Researcher: The target is a UspA domain-containing protein from Clostridiales bacterium.

Target sequence: MNKILIPIDQSEHSMKSFEYADQLYEKYQSEITVLNVQKKVYDGDKPADEILKRAEEYFNRREIPVVLRAEKTNDIAEKILEISEKDGFDLIIMTSHGMNAGKRLRLGSVTNKVVYHVKTPILVVK

Starting nanobody, numbered sequentially along the chain: QVQLVESGGGSVQAGGSLRLSCAASGSNFSKFNMGWYRQAPGKQRELVAAITPSGKPKYADFVKGRFTISRDNAKNTVYLQMNSLKPEDTAVYYCKAIELSVYTRGPPENYWGQGTQVTVSS

Co-folded model of the target and the binder:
């Protein structure tokens, strides 16, 4: 387990992804990349720096090296897939949104597209 | 903008010892994880040992207590003391400086030294 990719957005749901990456780092000394991908078209998202800062704080507090990477694109899922393949990632860790009582897990649109097309092993975390 | 220079390699008989040094110049050495890696001919580069800014070491399983990583932040230097050397330890040893945070808008760049040869004869 050499290289781990963690795509995140501005939501607050990334903590479990970081915890899993932390555990893998303790065992394998994995390289961890936290990736924020935004659309080129104006959409009101926070700057990537602000989104990535939470990951920086999590990993720095633990003395775990982290690459904080920002990309802009017309297709977020496609960029995640491209990066995972071209840069030789061994694992993608992505979050899903929780489900209301009585409903099964529902994947967000980006996560769903990545899961459908991905060749790299993927861990979807609640 | 970190420059890394390894030294201390050479030839030694099995059971012998060597001490590798890696001098860093450039920015804030005390903020980096430092690591030693090795690559034998025809094999992939592999981690030997790493040490955090606070001095916490980690070792690959094959080290089995034979090697010790240490750092001297005042001298901007990391060391690898290698004892009980075996012929299978023969490789080029590379120093790596690992920033705790690297912000990038594309593939990250890696910072490696040029390497120092360690040869262990039977």
């Amino acid at each position: 387990m050499n290289k781990i990719l963690i795509p995140i957005d501005q939501s607050e749901h990334s903590m479990k992804s970081f915890e899993y990456a932390d555990q893998l780092y303790e065992k394998y000394q994995s390289e961890i990349t936290v990736l924020n991908v935004q659309k080129k078209v104006y959409d009101g998202d926070k700057p990537a720096d602000e989104i990535l800062k939470r990951a920086e704080e999590y990993f720095n507090r633990r003395e775990i090296p982290v690459v904080l990477r920002a990309e802009k694109t017309n297709d977020i899922a496609e960029k995640i897939l491209e990066i995972s393949e071209k840069d030789g990632f061994d694992l993608i860790i992505m979050t899903s949104h929780g489900m209301n009582a009585g409903k099964r897990l529902r994947l967000g649109s980006v996560t769903n597209k990545v899961v459908y097309h991905v060749k790299t092993p993927i861990l979807v975390v609640k | 903008q970190v420059q890394l220079v390894e030294s201390g390699g050479g030839s030694v008989q099995a059971g012998g010892s060597l001490r590798l040094s890696c001098a860093a110049s450039g920015s804030n050495f005390s903020k980096f994880n430092m690591g030693w890696y090795r690559q034998a001919p025809g094999k992939q580069r592999e981690l030997v040992a790493a040490i955090t800014p606070s001095g916490k070491p980690k070792y690959a399983d094959f080290v089995k207590g034979r090697f010790t990583i240490s750092r001297d932040n005042a001298k901007n230097t990391v060391y690898l003391q290698m004892n009980s050397l075996k012929p299978e330890d023969t490789a080029v040893y590379y120093c790596k400086a690992i920033e705790l945070s690297v912000y990038t808008r594309g593939p990250p760049e890696n910072y490696w030294g040029q390497g120092t040869q360690v040869t262990v004869s039977s």

Modeller: All structures and outcomes here are computed predictions, with no experimental check.

Researcher: The binder's Thr52, in CDR2, hydrogen-bonds to target Glu63 and rests against it. Does Thr52→Ser favour or disfavour binding?

Modeller: It favours predicted binding, so this becomes the working design. Serine keeps both contacts, while binder Lys58 gains contact with target Tyr25 and binder Asn33 loses its hydrogen bond to the Glu63 backbone. The hydroxyl seems to be the useful part, and threonine's methyl dispensable.

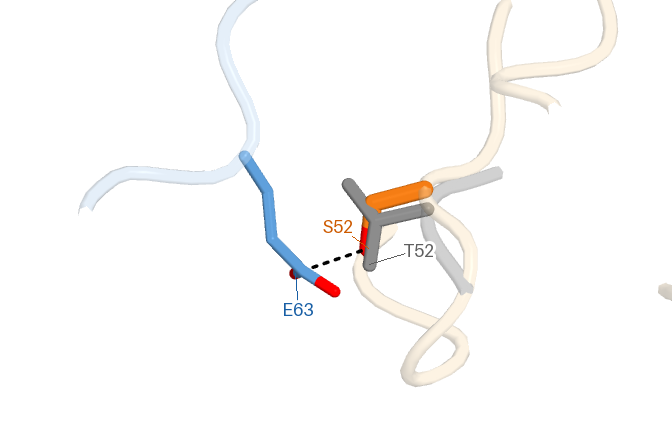
Thr52→Ser beside target Glu63, with the old side chain gray, the new one orange and the target blue. Each close-up shows one of several predicted models, with close polar atoms joined by dashes; a bond that most other predictions lack is treated as absent in the text.

Researcher: Lys56 in CDR2 only grazes target Glu26. Would Lys56→Arg disrupt binding?

Modeller: No, predicted binding looks undisturbed, and the working design keeps lysine. Arginine brushes target Arg62 and Glu63, probably too lightly to matter. A new salt bridge between binder Asp61 and target Lys27 brings no evident benefit.

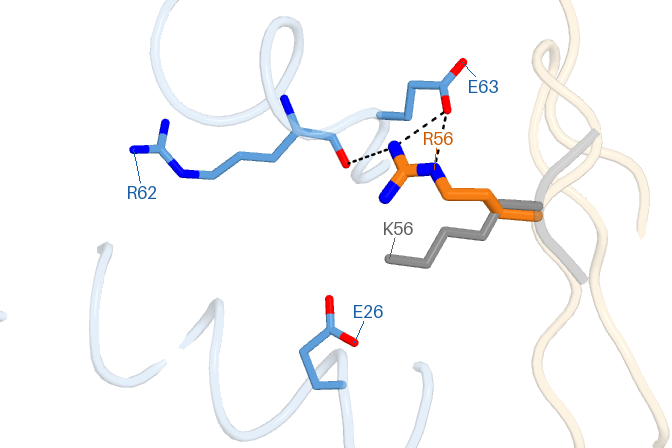
Lys56→Arg with target Glu26, Arg62 and Glu63.

Researcher: Ser101 in CDR3 touches target Glu56 and hydrogen-bonds to it. Does Ser101→Ala improve on the working design?

Modeller: No, modelled binding is on a par, so serine stays. Alanine still lies against Glu56, which suggests the hydrogen bond adds little.

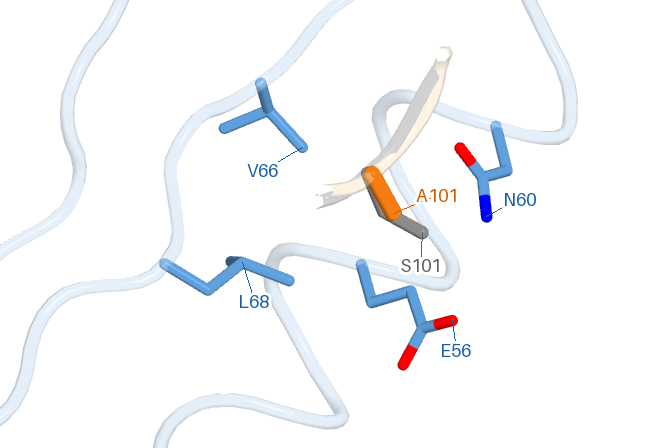
Ser101→Ala with target Glu56, Asn60, Val66 and Leu68.

Researcher: Ser54 in CDR2 hydrogen-bonds to target Glu63 through both backbone and side chain. Does Ser54→Arg, together with Ser101→Val beside target Glu56, make the binder stickier?

Modeller: No, it is predicted to be less sticky, and neither mutation is kept. Arg54 lies against Glu63 with a salt bridge in place of serine's hydrogen bonds, while Val101 touches target Glu56, Asn60 and Leu68. Charge pairing may be a poor substitute for serine's close fit, but either mutation could be responsible.

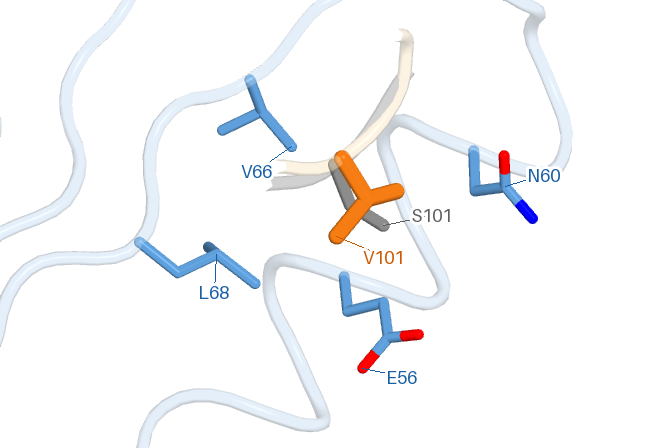
Ser101→Val with target Glu56, Asn60, Val66 and Leu68.

Researcher: Back at binder Ser52, which bonds to target Glu63, what is the verdict on Ser52→Tyr?

Modeller: Unfavourable; computed binding goes down. Tyrosine gives up Glu63 and hydrogen-bonds to target Tyr25, which loses contact with binder Lys58. The ring probably carries the hydroxyl too far out to serve the glutamate.

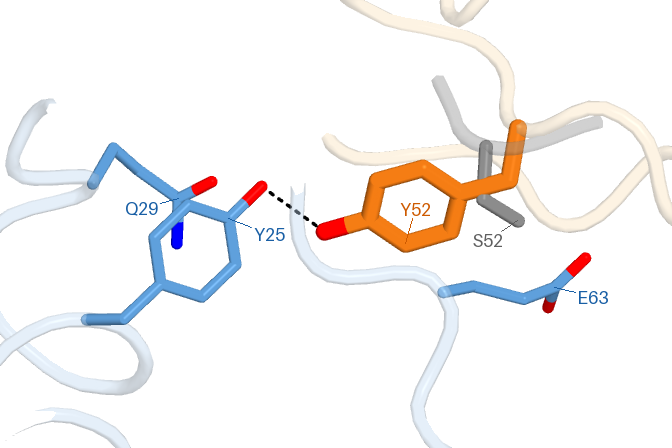
Ser52→Tyr with target Tyr25, Gln29 and Glu63.

Researcher: Does Ser54→Gly, at the other binder serine holding target Glu63, favour or disfavour binding?

Modeller: It disfavours binding in the prediction. The backbone bond to Glu63 survives, but the side-chain bond goes, as do hydrogen bonds from binder Asn33 to target Tyr25 and binder Gly106 to target Arg69. The hydroxyl likely helps hold the carboxylate, and glycine may also loosen the loop.

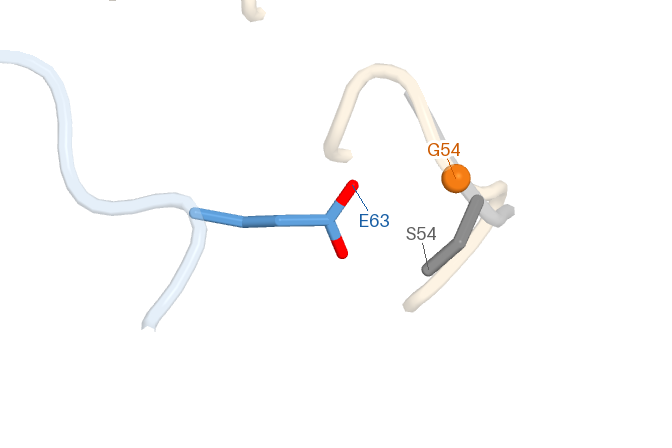
Ser54→Gly beside target Glu63.

Researcher: Gly106 in CDR3 makes that bond to target Arg69 through its backbone. Would Gly106→Ile disrupt binding?

Modeller: Yes, predicted binding is severely disrupted. Isoleucine finds no lasting contact, and the backbone of binder Arg105 bonds to Arg69 instead. Binder Lys58, Tyr103 and Thr104 lose their packing against target Tyr25, Asp49 and Arg69, respectively. A branched side chain may distort this stretch of loop.

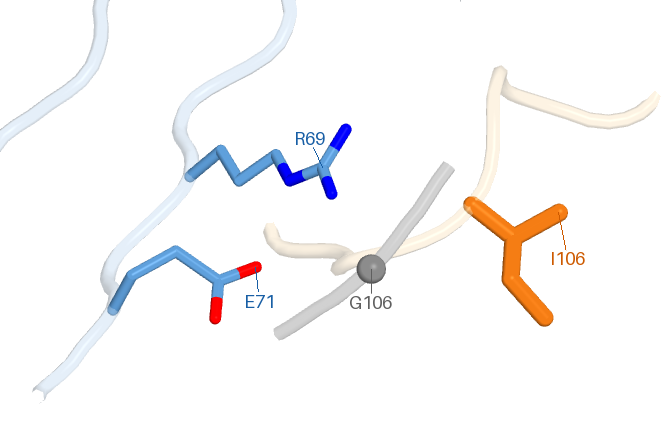
Gly106→Ile with target Arg69 and Glu71.

Researcher: Gly106→Asp puts a negative charge at that same position by target Arg69. Has binding improved over the working design?

Modeller: No, modelled binding has declined sharply, and glycine stays. Aspartate makes no stable contact despite the nearby positive charge, and binder Thr104 again comes away from Arg69. With two such different side chains faring badly, the loop probably needs glycine's small size or backbone freedom.

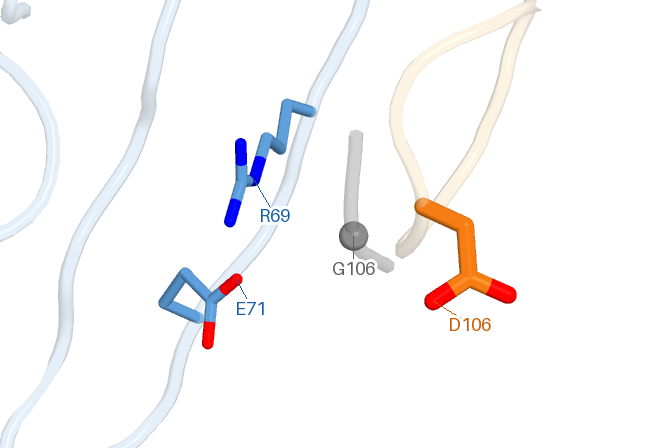
Gly106→Asp with target Arg69 and Glu71.

Researcher: Asn33 in CDR1 hydrogen-bonds to target Tyr25 and sits against target Pro65. Does Asn33→Val make the binder stickier?

Modeller: Yes, it is predicted to be stickier, and Val33 joins the working design. It keeps the Pro65 contact, although the hydrogen bond goes and binder Lys58 also leaves Tyr25. A compact nonpolar side chain plausibly suits the proline ring better than an amide does.

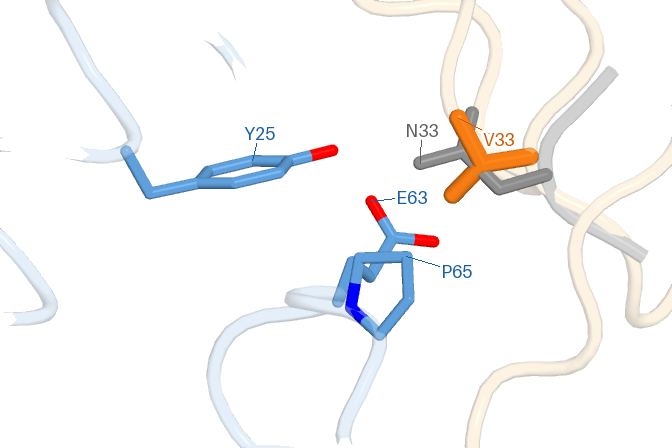
Asn33→Val with target Tyr25, Glu63 and Pro65.

Researcher: Arg105 in CDR3 just skims target Ala70 and Glu71. What verdict would you give Arg105→Thr?

Modeller: Neutral; computed binding is flat, so arginine remains. Threonine lightly touches those residues and target Arg69, and binder Asp61 gains a salt bridge with target Lys27. The side chain at 105 appears to contribute little.

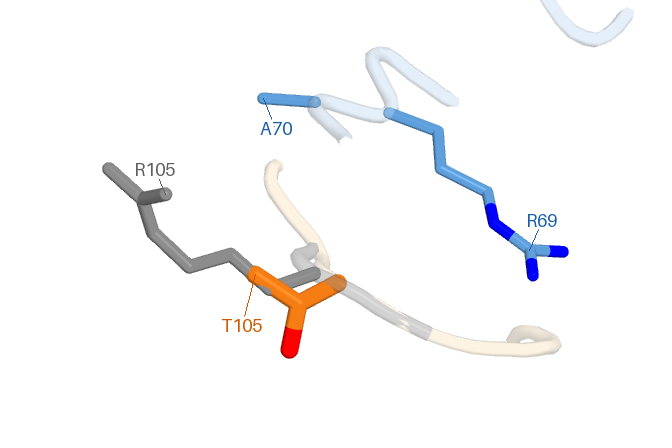
Arg105→Thr with target Arg69 and Ala70.

Researcher: Thr104 in CDR3 forms backbone-to-backbone hydrogen bonds with target Leu68 and Ala70 and leans on Arg69 between them. Does Thr104→Ser favour or disfavour binding?

Modeller: It disfavours predicted binding. Serine retains only the Leu68 bond. Binder Tyr103 leaves target Asp49 and binder Pro107 leaves Arg69, though the backbone of binder Arg105 gains a bond to Arg69. Threonine's branching probably supports the extended shape needed to pair with the target strand.

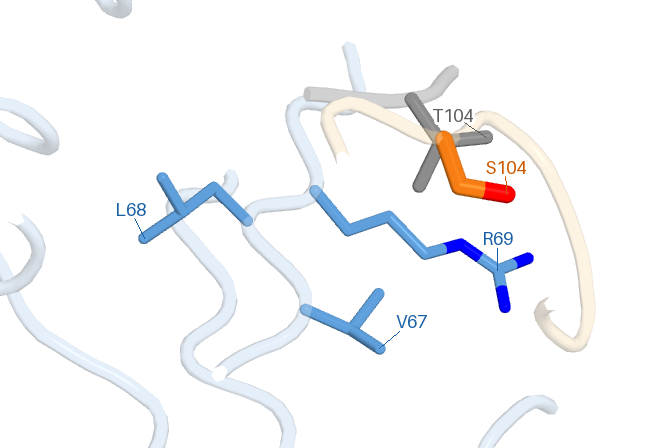
Thr104→Ser with target Val67, Leu68 and Arg69.

Researcher: Lys31 in CDR1 has no persistent target contact, and Glu99 in CDR3 only brushes target Pro65 and Val66. Would Lys31→Arg with Glu99→Pro disrupt binding?

Modeller: No, the pair enhances predicted binding, and both enter the working design. Arg31 grazes target Asn60 and Pro99 keeps the same faint contacts, while binder Tyr103 and Pro107 lose contact with target Asp49 and Arg69, respectively. These contacts don't explain the gain. Proline might stiffen CDR3, or losing a negative charge might help near an acidic surface, but neither mutation can be credited alone.

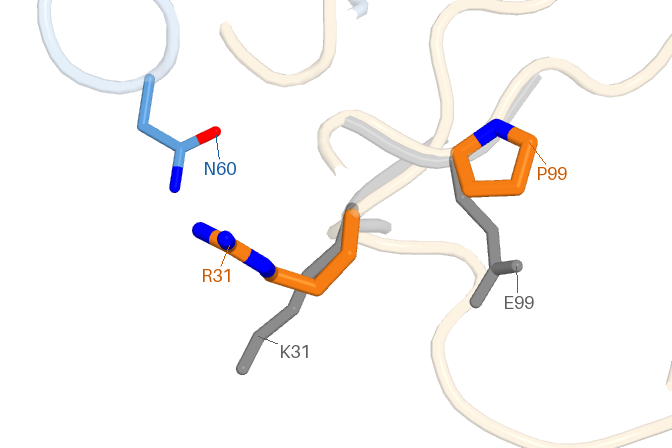
Glu99→Pro and Lys31→Arg with target Asn60.

Researcher: Binder Thr104 still pairs with target Leu68 and Ala70 and touches Arg69. Does Thr104→Asn improve on the new working design?

Modeller: No, binding is expected to decline. Only the Leu68 bond remains, and binder Lys58 loses its salt bridge with target Glu26. New contacts from binder Ser101 to target Asn60 and binder Val102 to target Val67 don't compensate. Like serine, asparagine lacks a branch at the beta carbon, which again suggests threonine's shape matters.

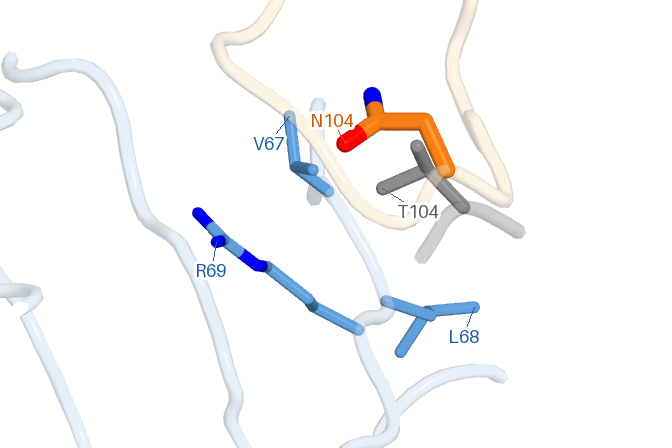
Thr104→Asn with target Val67, Leu68 and Arg69.

Researcher: Pro53 in CDR2 rests against target Glu63. Does Pro53→Leu make the binder stickier?

Modeller: No, about equally sticky as modelled, and proline stays. Leucine hardly reaches Glu63, while binder Leu100 meets target Asn60 and binder Tyr103 regains target Asp49. Either these changes offset each other or proline's contact is minor.

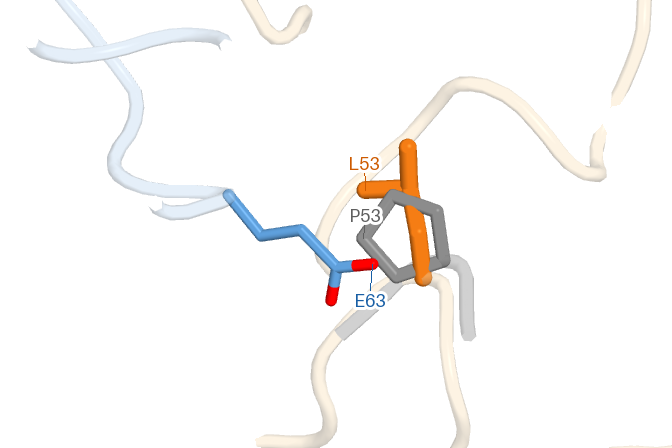
Pro53→Leu beside target Glu63.

Researcher: Leu100 in CDR3 lies against target Glu63 and pairs its backbone with target Val66. What is the verdict on Leu100→Asn?

Modeller: Unfavourable; predicted binding goes down. The backbone bond holds and binder Tyr103 picks up target Asp49, but the Glu63 contact disappears. Leucine likely covers the glutamate's nonpolar stem, a job for which a polar amide is ill suited.

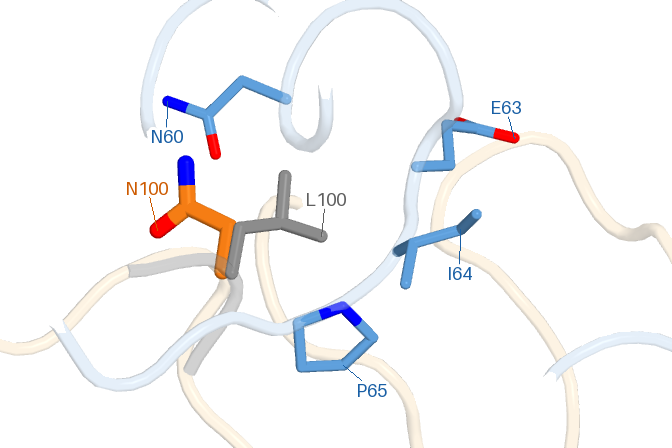
Leu100→Asn with target Asn60, Glu63, Ile64 and Pro65.

Researcher: Binder Pro99 skims target Pro65 and Val66, and binder Ser101 bonds to target Glu56. Do Pro99→Val and Ser101→Asn together favour or disfavour binding?

Modeller: They strongly disfavour computed binding. Val99 grazes only Pro65 and Asn101 preserves the Glu56 contacts, yet binder Thr104 loses both its packing with target Arg69 and its backbone bond to target Ala70. The loop may shift without proline, though asparagine could also be the cause.

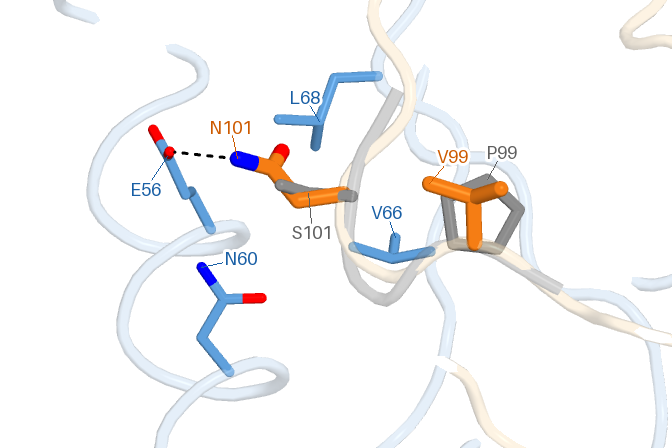
Ser101→Asn and Pro99→Val with target Glu56, Asn60, Val66 and Leu68.

Researcher: Would Pro99→Asp alone, at that same lightly touching binder position, disrupt binding?

Modeller: Yes, predicted binding is disrupted, so proline is retained. Aspartate brushes target Pro65 and Val66 just as proline does, so the contacts offer no explanation. Lost rigidity and added negative charge are both plausible causes.

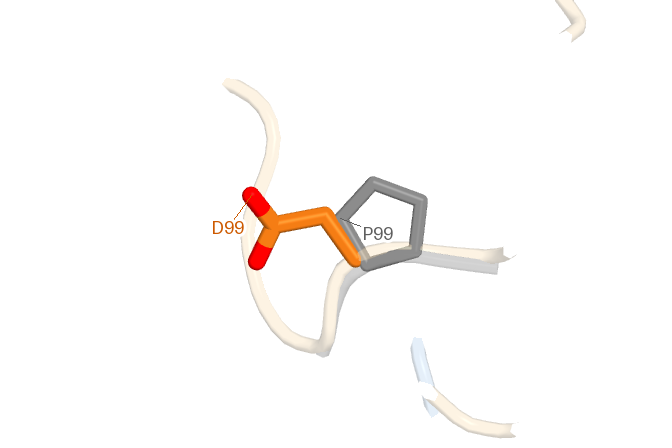
Pro99→Asp, with no target residue near enough to be drawn.

Researcher: Which design is best overall?

Modeller: The one carrying Lys31→Arg, Asn33→Val, Thr52→Ser and Glu99→Pro. It is predicted to bind far better than the starting nanobody, and its interface is modelled with confidence.

Final sequence: QVQLVESGGGSVQAGGSLRLSCAASGSNFSRFVMGWYRQAPGKQRELVAAISPSGKPKYADFVKGRFTISRDNAKNTVYLQMNSLKPEDTAVYYCKAIPLSVYTRGPPENYWGQGTQVTVSS

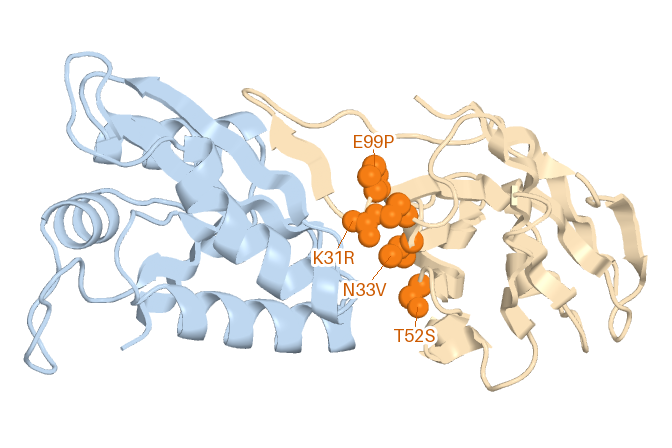
The final complex, with the target pale blue, the binder pale orange and side chains that differ from the start as orange spheres.

Researcher: What does this target want from a binder?

Modeller: The predictions favour a CDR3 that runs alongside the target strand, with binder Leu100, Val102 and Thr104 bonding backbone to backbone with target Val66, Leu68 and Ala70. They prefer a nonpolar side chain at binder position 100, beta-branched threonine at 104, proline at 99 and glycine at 106, the last two probably for loop shape. Around target Glu63 they favour small hydroxyl side chains at binder positions 52 and 54, and against target Pro65 a compact nonpolar residue at 33, alongside binder Ile98.

Binder Tyr103 also covers target Leu52, Glu56 and Leu68, and binder Lys58 forms a salt bridge with target Glu26, though neither is varied here. Binder positions 53, 56 and 105 tolerate the replacements tried, and 101 tolerates alanine. The predictions argue against bulk at 52, dropping the hydroxyl at 54, aspartate at 99, an amide at 100, losing the branch at 104 and, especially, adding a side chain at 106.